# Computed Variants of a Nanobody Against a CdiA-CT Toxin Domain

The target was a CdiA-CT RNase A domain-containing protein from Actinomycetota, possibly one domain of a longer chain. CdiA proteins carry toxic C-terminal domains that bacteria deliver into neighboring cells.

Target sequence: MAHKFTLNQQPAQTRKAHMGGGTGGGYSSQSSNLSSNIKDLATKYPLNSEGKFGKPGVGKSTQQVPSKDPLATGKEFFKKLSVGGKTKDLANGKGKITTFPDKSTIVFRPVSTSDGSPAMSVIVKGPSGLDYKIHFVKEVG

The site considered here combines a helical stretch, Ser35 to Ala42, with two loops, Leu47 to Gly51 and Gly126 to Gly129. It offers greasy patches (Ile38, Leu47, Pro127), small polar serines, and two opposite charges, Lys39 and Glu50.

The binder was a nanobody of 115 residues, numbered sequentially along the chain. Its three variable loops are called CDR1, CDR2 and CDR3.

Starting sequence: EVQLVESGGGLVQAGESLRLSCAASGSSLIDLVIGWYRQPPGKQREGVAAIVGPDLIVYAESVKGRFAISKANAKNTVYLQMNSLRPEDTAVYYCKVRSYGVDYWGQGTQVTVSS

Every structure and every binding effect described here was computed, not measured. The starting nanobody had no dependable predicted placement on the target. Below, "the parent sequence" means the best design so far, to which each variant was compared.

## 1. Leu56Asp

This variant carried one substitution in CDR2, Leu56Asp. According to the structural model, it decreased binding to the target. Neither Leu56 nor Asp56 had a placement reliable enough to read contacts from, so the contacts cannot explain the result. The chemical change was large: a greasy side chain gave way to a smaller, negatively charged one. The parent sequence stayed as it was.

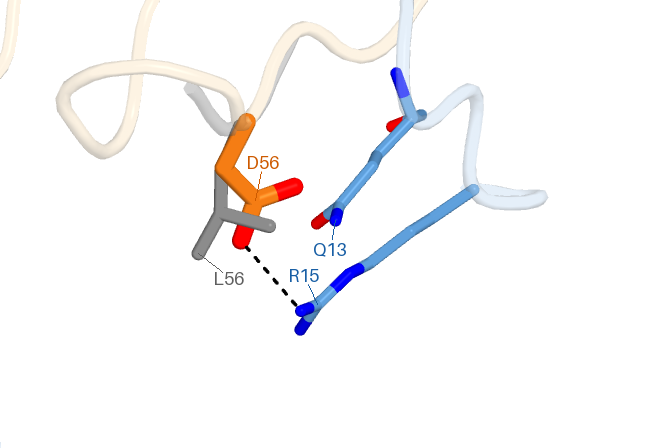
Close-up of Leu56Asp, with the old side chain gray, the new one orange and target residues Gln13 and Arg15 blue; the old binder is laid onto the new pose. Each close-up shows one of several predicted models, with close polar atoms joined by dashes; some don't hold up in repeat predictions, and the text doesn't count them.

## 2. Val58Leu, Tyr59Arg and Tyr100Ser

Three substitutions were made together: Val58Leu and Tyr59Arg in CDR2, and Tyr100Ser in CDR3. With them in place, predicted binding was weaker than for the parent sequence. Again there was no trustworthy pose before or after. The set removed two aromatic rings and added a positive charge, but the cost cannot be assigned to any one change. The parent sequence was kept.

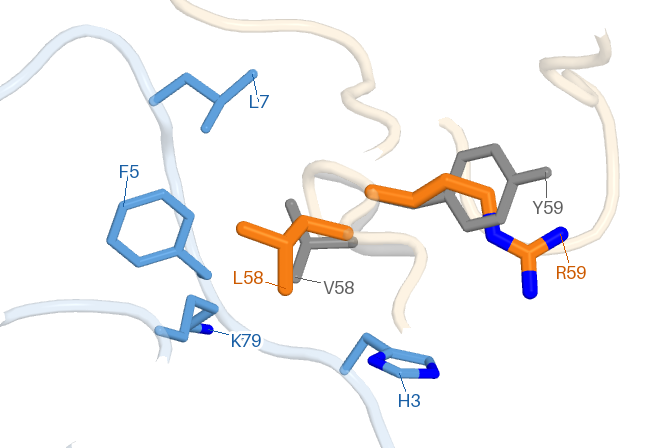
Close-up of Val58Leu and Tyr59Arg near target residues His3, Phe5, Leu7 and Lys79, with the old binder laid onto the new pose.

## 3. Asp55Asn

Asp55Asn, in CDR2, swapped a negative side chain for a neutral one of nearly the same size. The model said this substitution weakened the interface with the target. Loss of charge is the obvious difference, and may be the reason, but no dependable contact was available for either residue to test that idea. The parent sequence was retained.

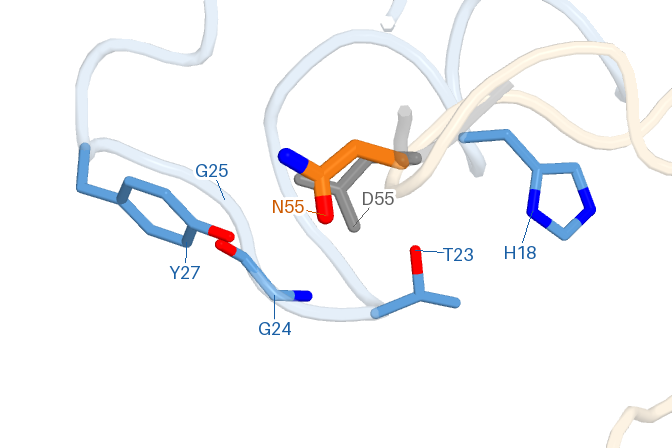
Close-up of Asp55Asn near target residues His18, Thr23, Gly24, Gly25 and Tyr27, with the old binder laid onto the new pose.

## 4. Ser99Tyr

Ser99Tyr placed a large aromatic side chain in CDR3, where there had been a small polar one. Following this substitution, the complex with the target was predicted to be far more stable. Ser99 had no reliable placement; Tyr99 packed against the target's Pro127. A likely reason is that the broad ring covers the greasy proline in a way serine is too small to do. Ser99Tyr was carried forward into the parent sequence.

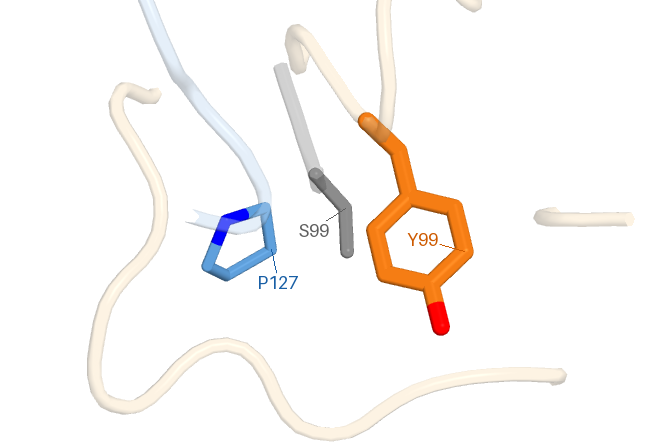
Close-up of Ser99Tyr beside target residue Pro127.

## 5. Pro54Asp, Leu56Phe and Ile57Asn

This variant changed three CDR2 neighbors: Pro54Asp, Leu56Phe and Ile57Asn. According to the structural model, the set greatly decreased binding to the target. In the parent sequence, Pro54 lightly touched Lys39, Leu56 packed on Lys39 and Leu47, and Ile57 grazed Thr6. Asp54 held no lasting contact. Phe56 kept both of its predecessor's partners and added Leu7 and Ala42, while Asn57 made only slight contacts with Leu7, Gln10, Pro11 and Ala12. Nearby, the binder's Val52 lost its packing on Gly51. The extra contacts of Phe56 did not rescue the variant, and the blame cannot be divided among the three. The parent sequence stood.

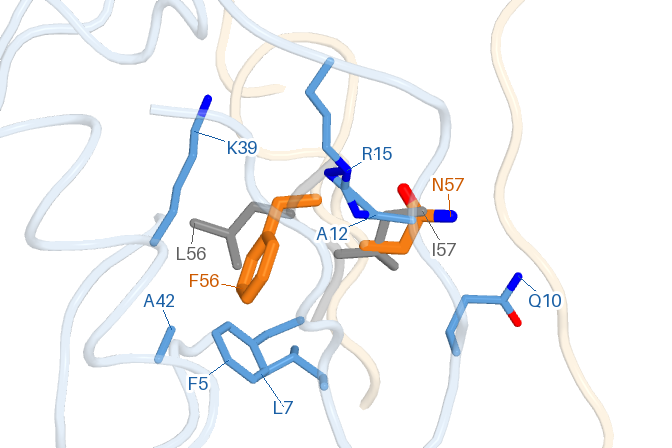
Close-up of Leu56Phe and Ile57Asn near target residues Phe5, Leu7, Gln10, Ala12, Arg15, Lys39 and Ala42, with the old binder laid onto the new pose.

## 6. Gly53Leu, Arg98His and Tyr100Trp

Gly53Leu in CDR2 was combined with Arg98His and Tyr100Trp in CDR3. With all three in place, predicted binding was stronger than for the parent sequence. Gly53 had made no steady contact; Leu53 packed on Ser35, Ile38 and Lys39. His98 kept what Arg98 had, packing on Ser128 and a hydrogen bond to it from the binder's backbone. Trp100 kept Tyr100's packing on Pro127 and its backbone-to-backbone hydrogen bond there, and added packing on Gly126. The pose moved, and Leu56 lost Leu47. The added greasy surface at 53 and 100 may have helped, though the three effects were not separated. All three substitutions joined the parent sequence.

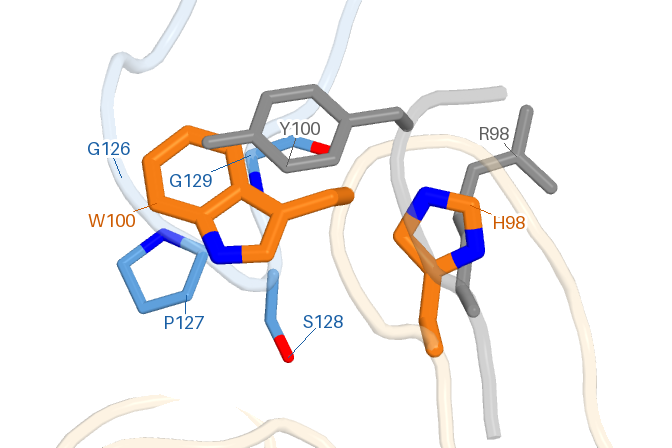
Close-up of Arg98His and Tyr100Trp near target residues Gly126, Pro127, Ser128 and Gly129.

## 7. Pro54Leu

Pro54Leu exchanged one greasy CDR2 residue for a longer, more flexible one. The model said it strengthened the interface with the target. Pro54 had packed on Arg15; in a shifted pose, Leu54 packed on Ser35, Ser36 and Lys39 instead. The binder's Val33 gained packing on Glu50, while Leu53 gave up Lys39. The better fit probably reflects leucine's greater reach onto the helix. Pro54Leu was carried forward.

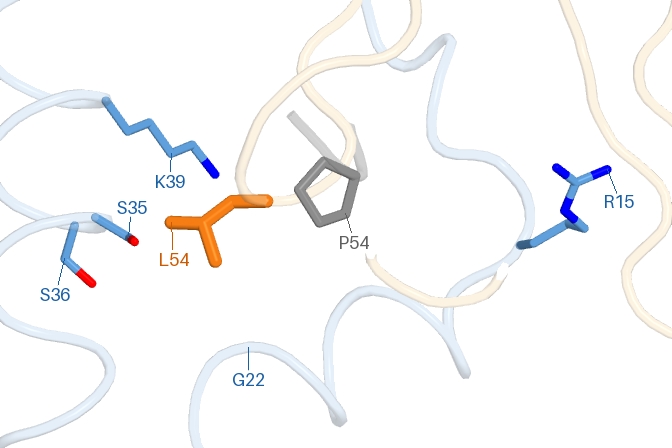
Close-up of Pro54Leu near target residues Arg15, Gly22, Ser35, Ser36 and Lys39.

## 8. Leu32Asn, Leu54Asn and Tyr99Met

One substitution fell in each loop: Leu32Asn in CDR1, Leu54Asn in CDR2 and Tyr99Met in CDR3. Following them, the complex was predicted to be far less stable. Leu32 and Tyr99 had both packed on Pro127; Asn32 and Met99 made only faint contact with it. Asn54 lost the helix contacts of Leu54 altogether. The pose shifted, and Val33 lost both its packing on Glu50 and its backbone hydrogen bond to Ser128, while Tyr37 lost Ser49. A new salt bridge from Asp55 to Lys39, and packing of Val58 on the target's Asn48 and Ser49, did not make up for this. Losing greasy and aromatic cover is a plausible cause, shared among the three. The parent sequence was unchanged.

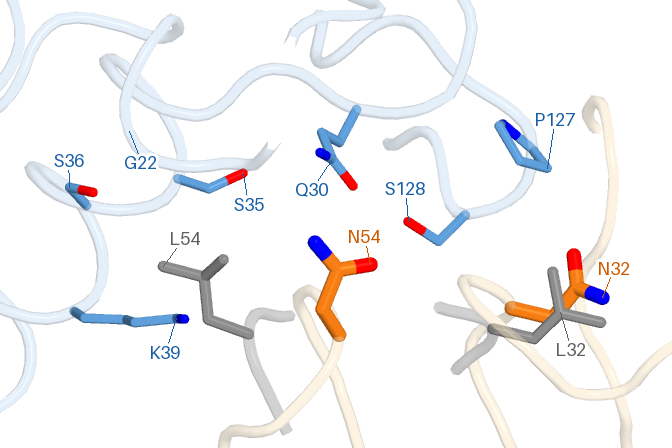
Close-up of Leu54Asn and Leu32Asn near target residues Gly22, Gln30, Ser35, Ser36, Lys39, Pro127 and Ser128.

## 9. Ile57Leu

Ile57Leu was a conservative swap in CDR2, between greasy side chains of equal size. According to the structural model, it left binding to the target essentially unaffected. Ile57 had shared a backbone-to-backbone hydrogen bond with Asn8; Leu57 lacked it but packed on Gln10. One modest contact seems to have replaced another. The parent sequence was kept.

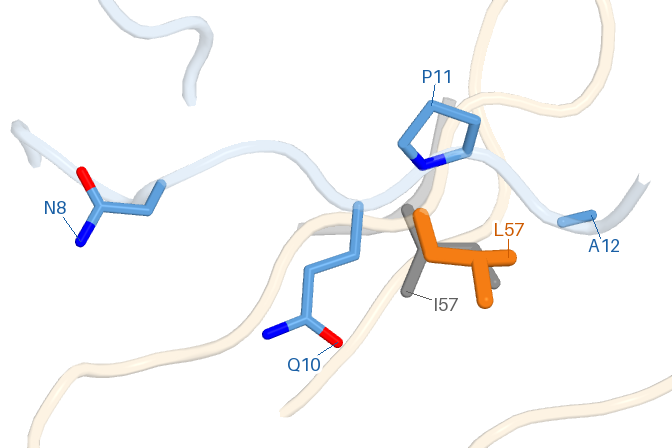
Close-up of Ile57Leu near target residues Asn8, Gln10, Pro11 and Ala12.

## 10. Val33Tyr

Val33Tyr put a bulky aromatic side chain into CDR1. With it in place, predicted binding was far weaker than for the parent sequence. Yet Tyr33 kept Val33's packing on Glu50 and Ser128 and its backbone hydrogen bond to Ser128, and even added Leu130. The pose shifted, however, and Tyr37 lost its packing on Ser49, although Leu53 regained Lys39 and Val58 reached Asn48 and Ser49. The likeliest reading is that tyrosine is too large for this spot. The parent sequence remained.

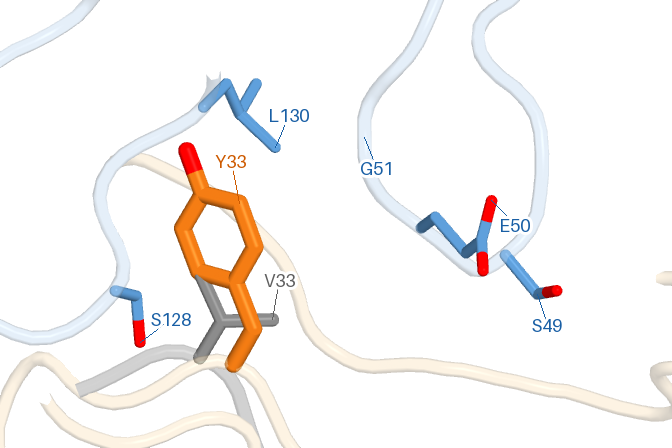
Close-up of Val33Tyr near target residues Ser49, Glu50, Gly51, Ser128 and Leu130.

## 11. His98Ile

His98Ile replaced a polar ring in CDR3 with a greasy, branched side chain. The model said it left the interface with the target about as strong as before. Ile98 preserved the packing on Ser128 and the backbone hydrogen bond to it, and added packing on Glu50; Lys64 also reached Asn8. Since the backbone makes the hydrogen bond, the side chain here may matter little. The parent sequence kept His98.

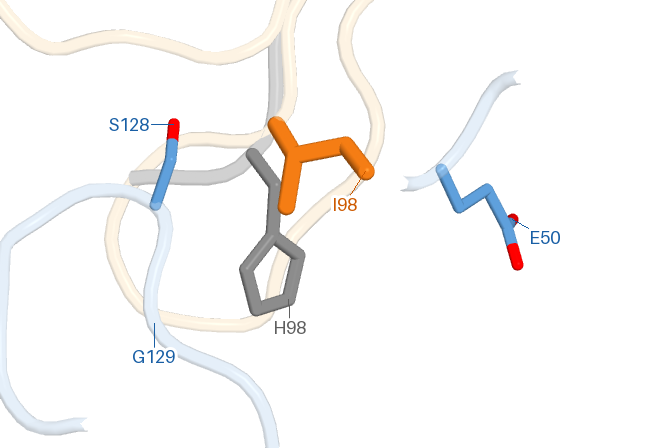
Close-up of His98Ile near target residues Glu50, Ser128 and Gly129.

## 12. Val33Ala, Leu54Pro and Ile57Lys

Val33Ala in CDR1 was joined by Leu54Pro and Ile57Lys in CDR2. Following these substitutions, the complex was predicted to be about equally stable. Ala33 kept the backbone hydrogen bond to Ser128 but lost the packing on Glu50 and Ser128. Pro54 only grazed Lys39, and Lys57 held nothing steadily. In return, Leu53 made a backbone hydrogen bond to Lys39, and Asp55 formed a salt bridge with it. These gains may have offset the losses, but opposing effects could be hidden within the set. None of it was carried forward.

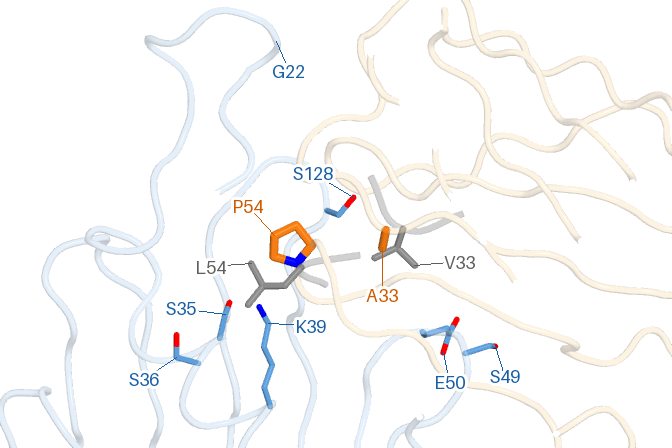
Close-up of Leu54Pro and Val33Ala near target residues Gly22, Ser35, Ser36, Lys39, Ser49, Glu50 and Ser128.

## 13. Ile57Pro

Ile57Pro introduced a proline into CDR2. According to the structural model, it increased binding to the target. Ile57's backbone-to-backbone hydrogen bond with Asn8 disappeared, and Pro57 made no steady contact of its own. The pose shifted, but the contacts do not explain the gain. Ile57Pro was carried forward.

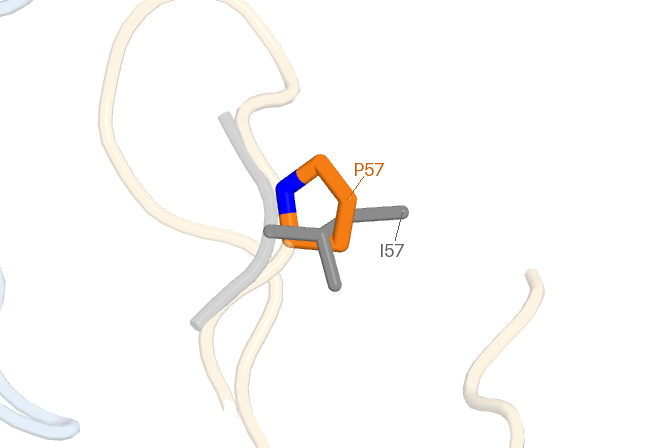
Close-up of Ile57Pro, with the old binder laid onto the new pose and no target residue close enough to be drawn.

## 14. Leu56Gln

Leu56Gln exchanged a greasy CDR2 side chain for a polar, uncharged one. With it in place, predicted binding was about the same as for the parent sequence. Both Leu56 and Gln56 packed on Lys39, even though the pose moved. Glutamine is long enough to cover the lysine's side chain, which may be why the swap cost little. The parent sequence kept Leu56.

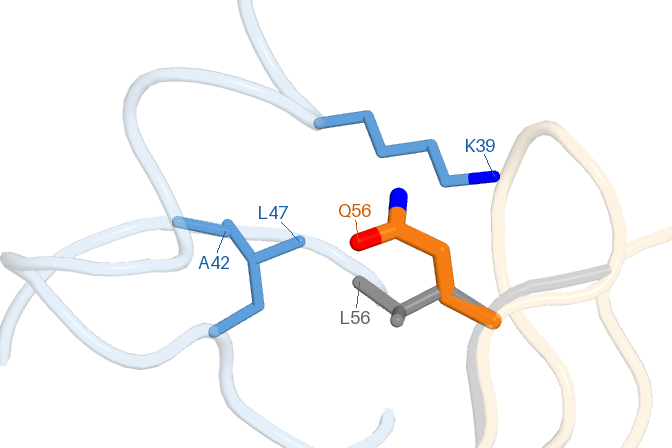
Close-up of Leu56Gln near target residues Lys39, Ala42 and Leu47, with the old binder laid onto the new pose.

## 15. Gly101Ile

Gly101Ile added a branched, greasy side chain to CDR3 at a residue that had none. The model said it weakened the interface with the target. Gly101 had only brushed Pro127, and Ile101 made no steady contact. The pose shifted, and a new backbone hydrogen bond from Leu54 to Lys39 did not compensate. The added bulk may be poorly accommodated. The parent sequence was left unchanged.

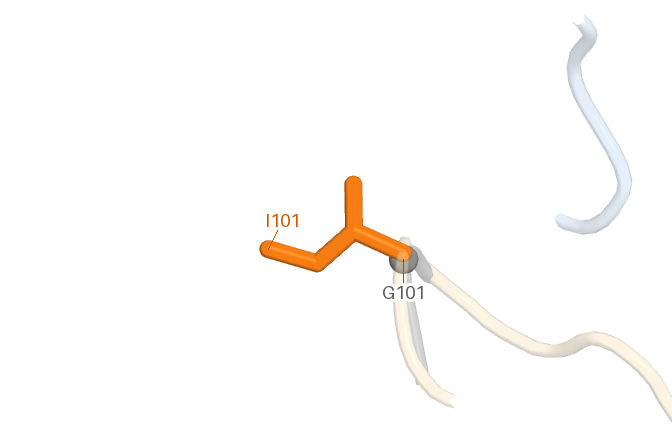
Close-up of Gly101Ile, with the old binder laid onto the new pose and no target residue close enough to be drawn.

## The best design

The best design was the parent sequence after Ile57Pro. It combined Gly53Leu, Pro54Leu, Ile57Pro, Arg98His, Ser99Tyr and Tyr100Trp, and was predicted to bind far better than the starting nanobody, with a confidently modelled interface.

Final sequence: EVQLVESGGGLVQAGESLRLSCAASGSSLIDLVIGWYRQPPGKQREGVAAIVLLDLPVYAESVKGRFAISKANAKNTVYLQMNSLRPEDTAVYYCKVHYWGVDYWGQGTQVTVSS

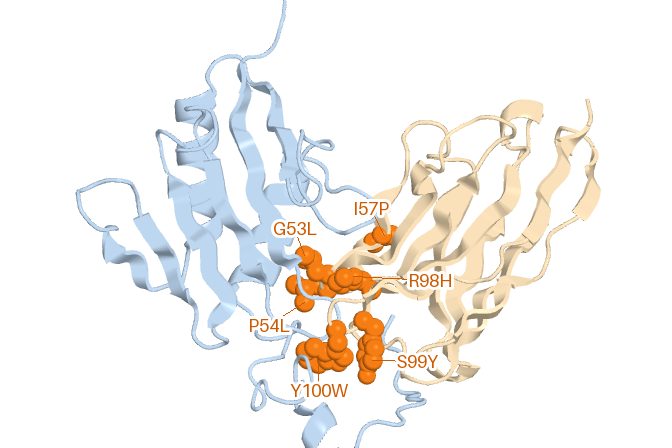
The whole final complex, with the target pale blue, the binder pale orange and the side chains that differ from the start shown as orange spheres.

## What this target wants from a binder

The predictions favor a CDR3 that covers Pro127 with aromatic side chains. Tyr99 has the clearest support, since it was tested alone; Trp100 arrived in a group, so its share is uncertain. Leu32 also packs on Pro127. At 98, histidine and isoleucine performed alike while the backbone hydrogen bond to Ser128 persisted.

Against the helix, the predictions favor greasy side chains at 53 and 54, near Ser35, Ile38 and Lys39. Leucine at 54 helped when tested alone, although proline was tolerated there within a group. Position 56 accepted leucine or glutamine over Lys39, whereas aspartate scored poorly in the early, unplaced design.

Position 33 favors a small side chain beside Glu50 and Ser128, and glycine is preferred at 101; added bulk was unfavorable at both. Position 57 favored proline, for reasons the contacts do not show. Asp55 is best kept, although its role remains unclear. Lys96, never varied, forms a modelled salt bridge with Glu50, which suits a positive charge there; the binder's own Asp103 sits near that same glutamate, a like-charge pairing that was left untested.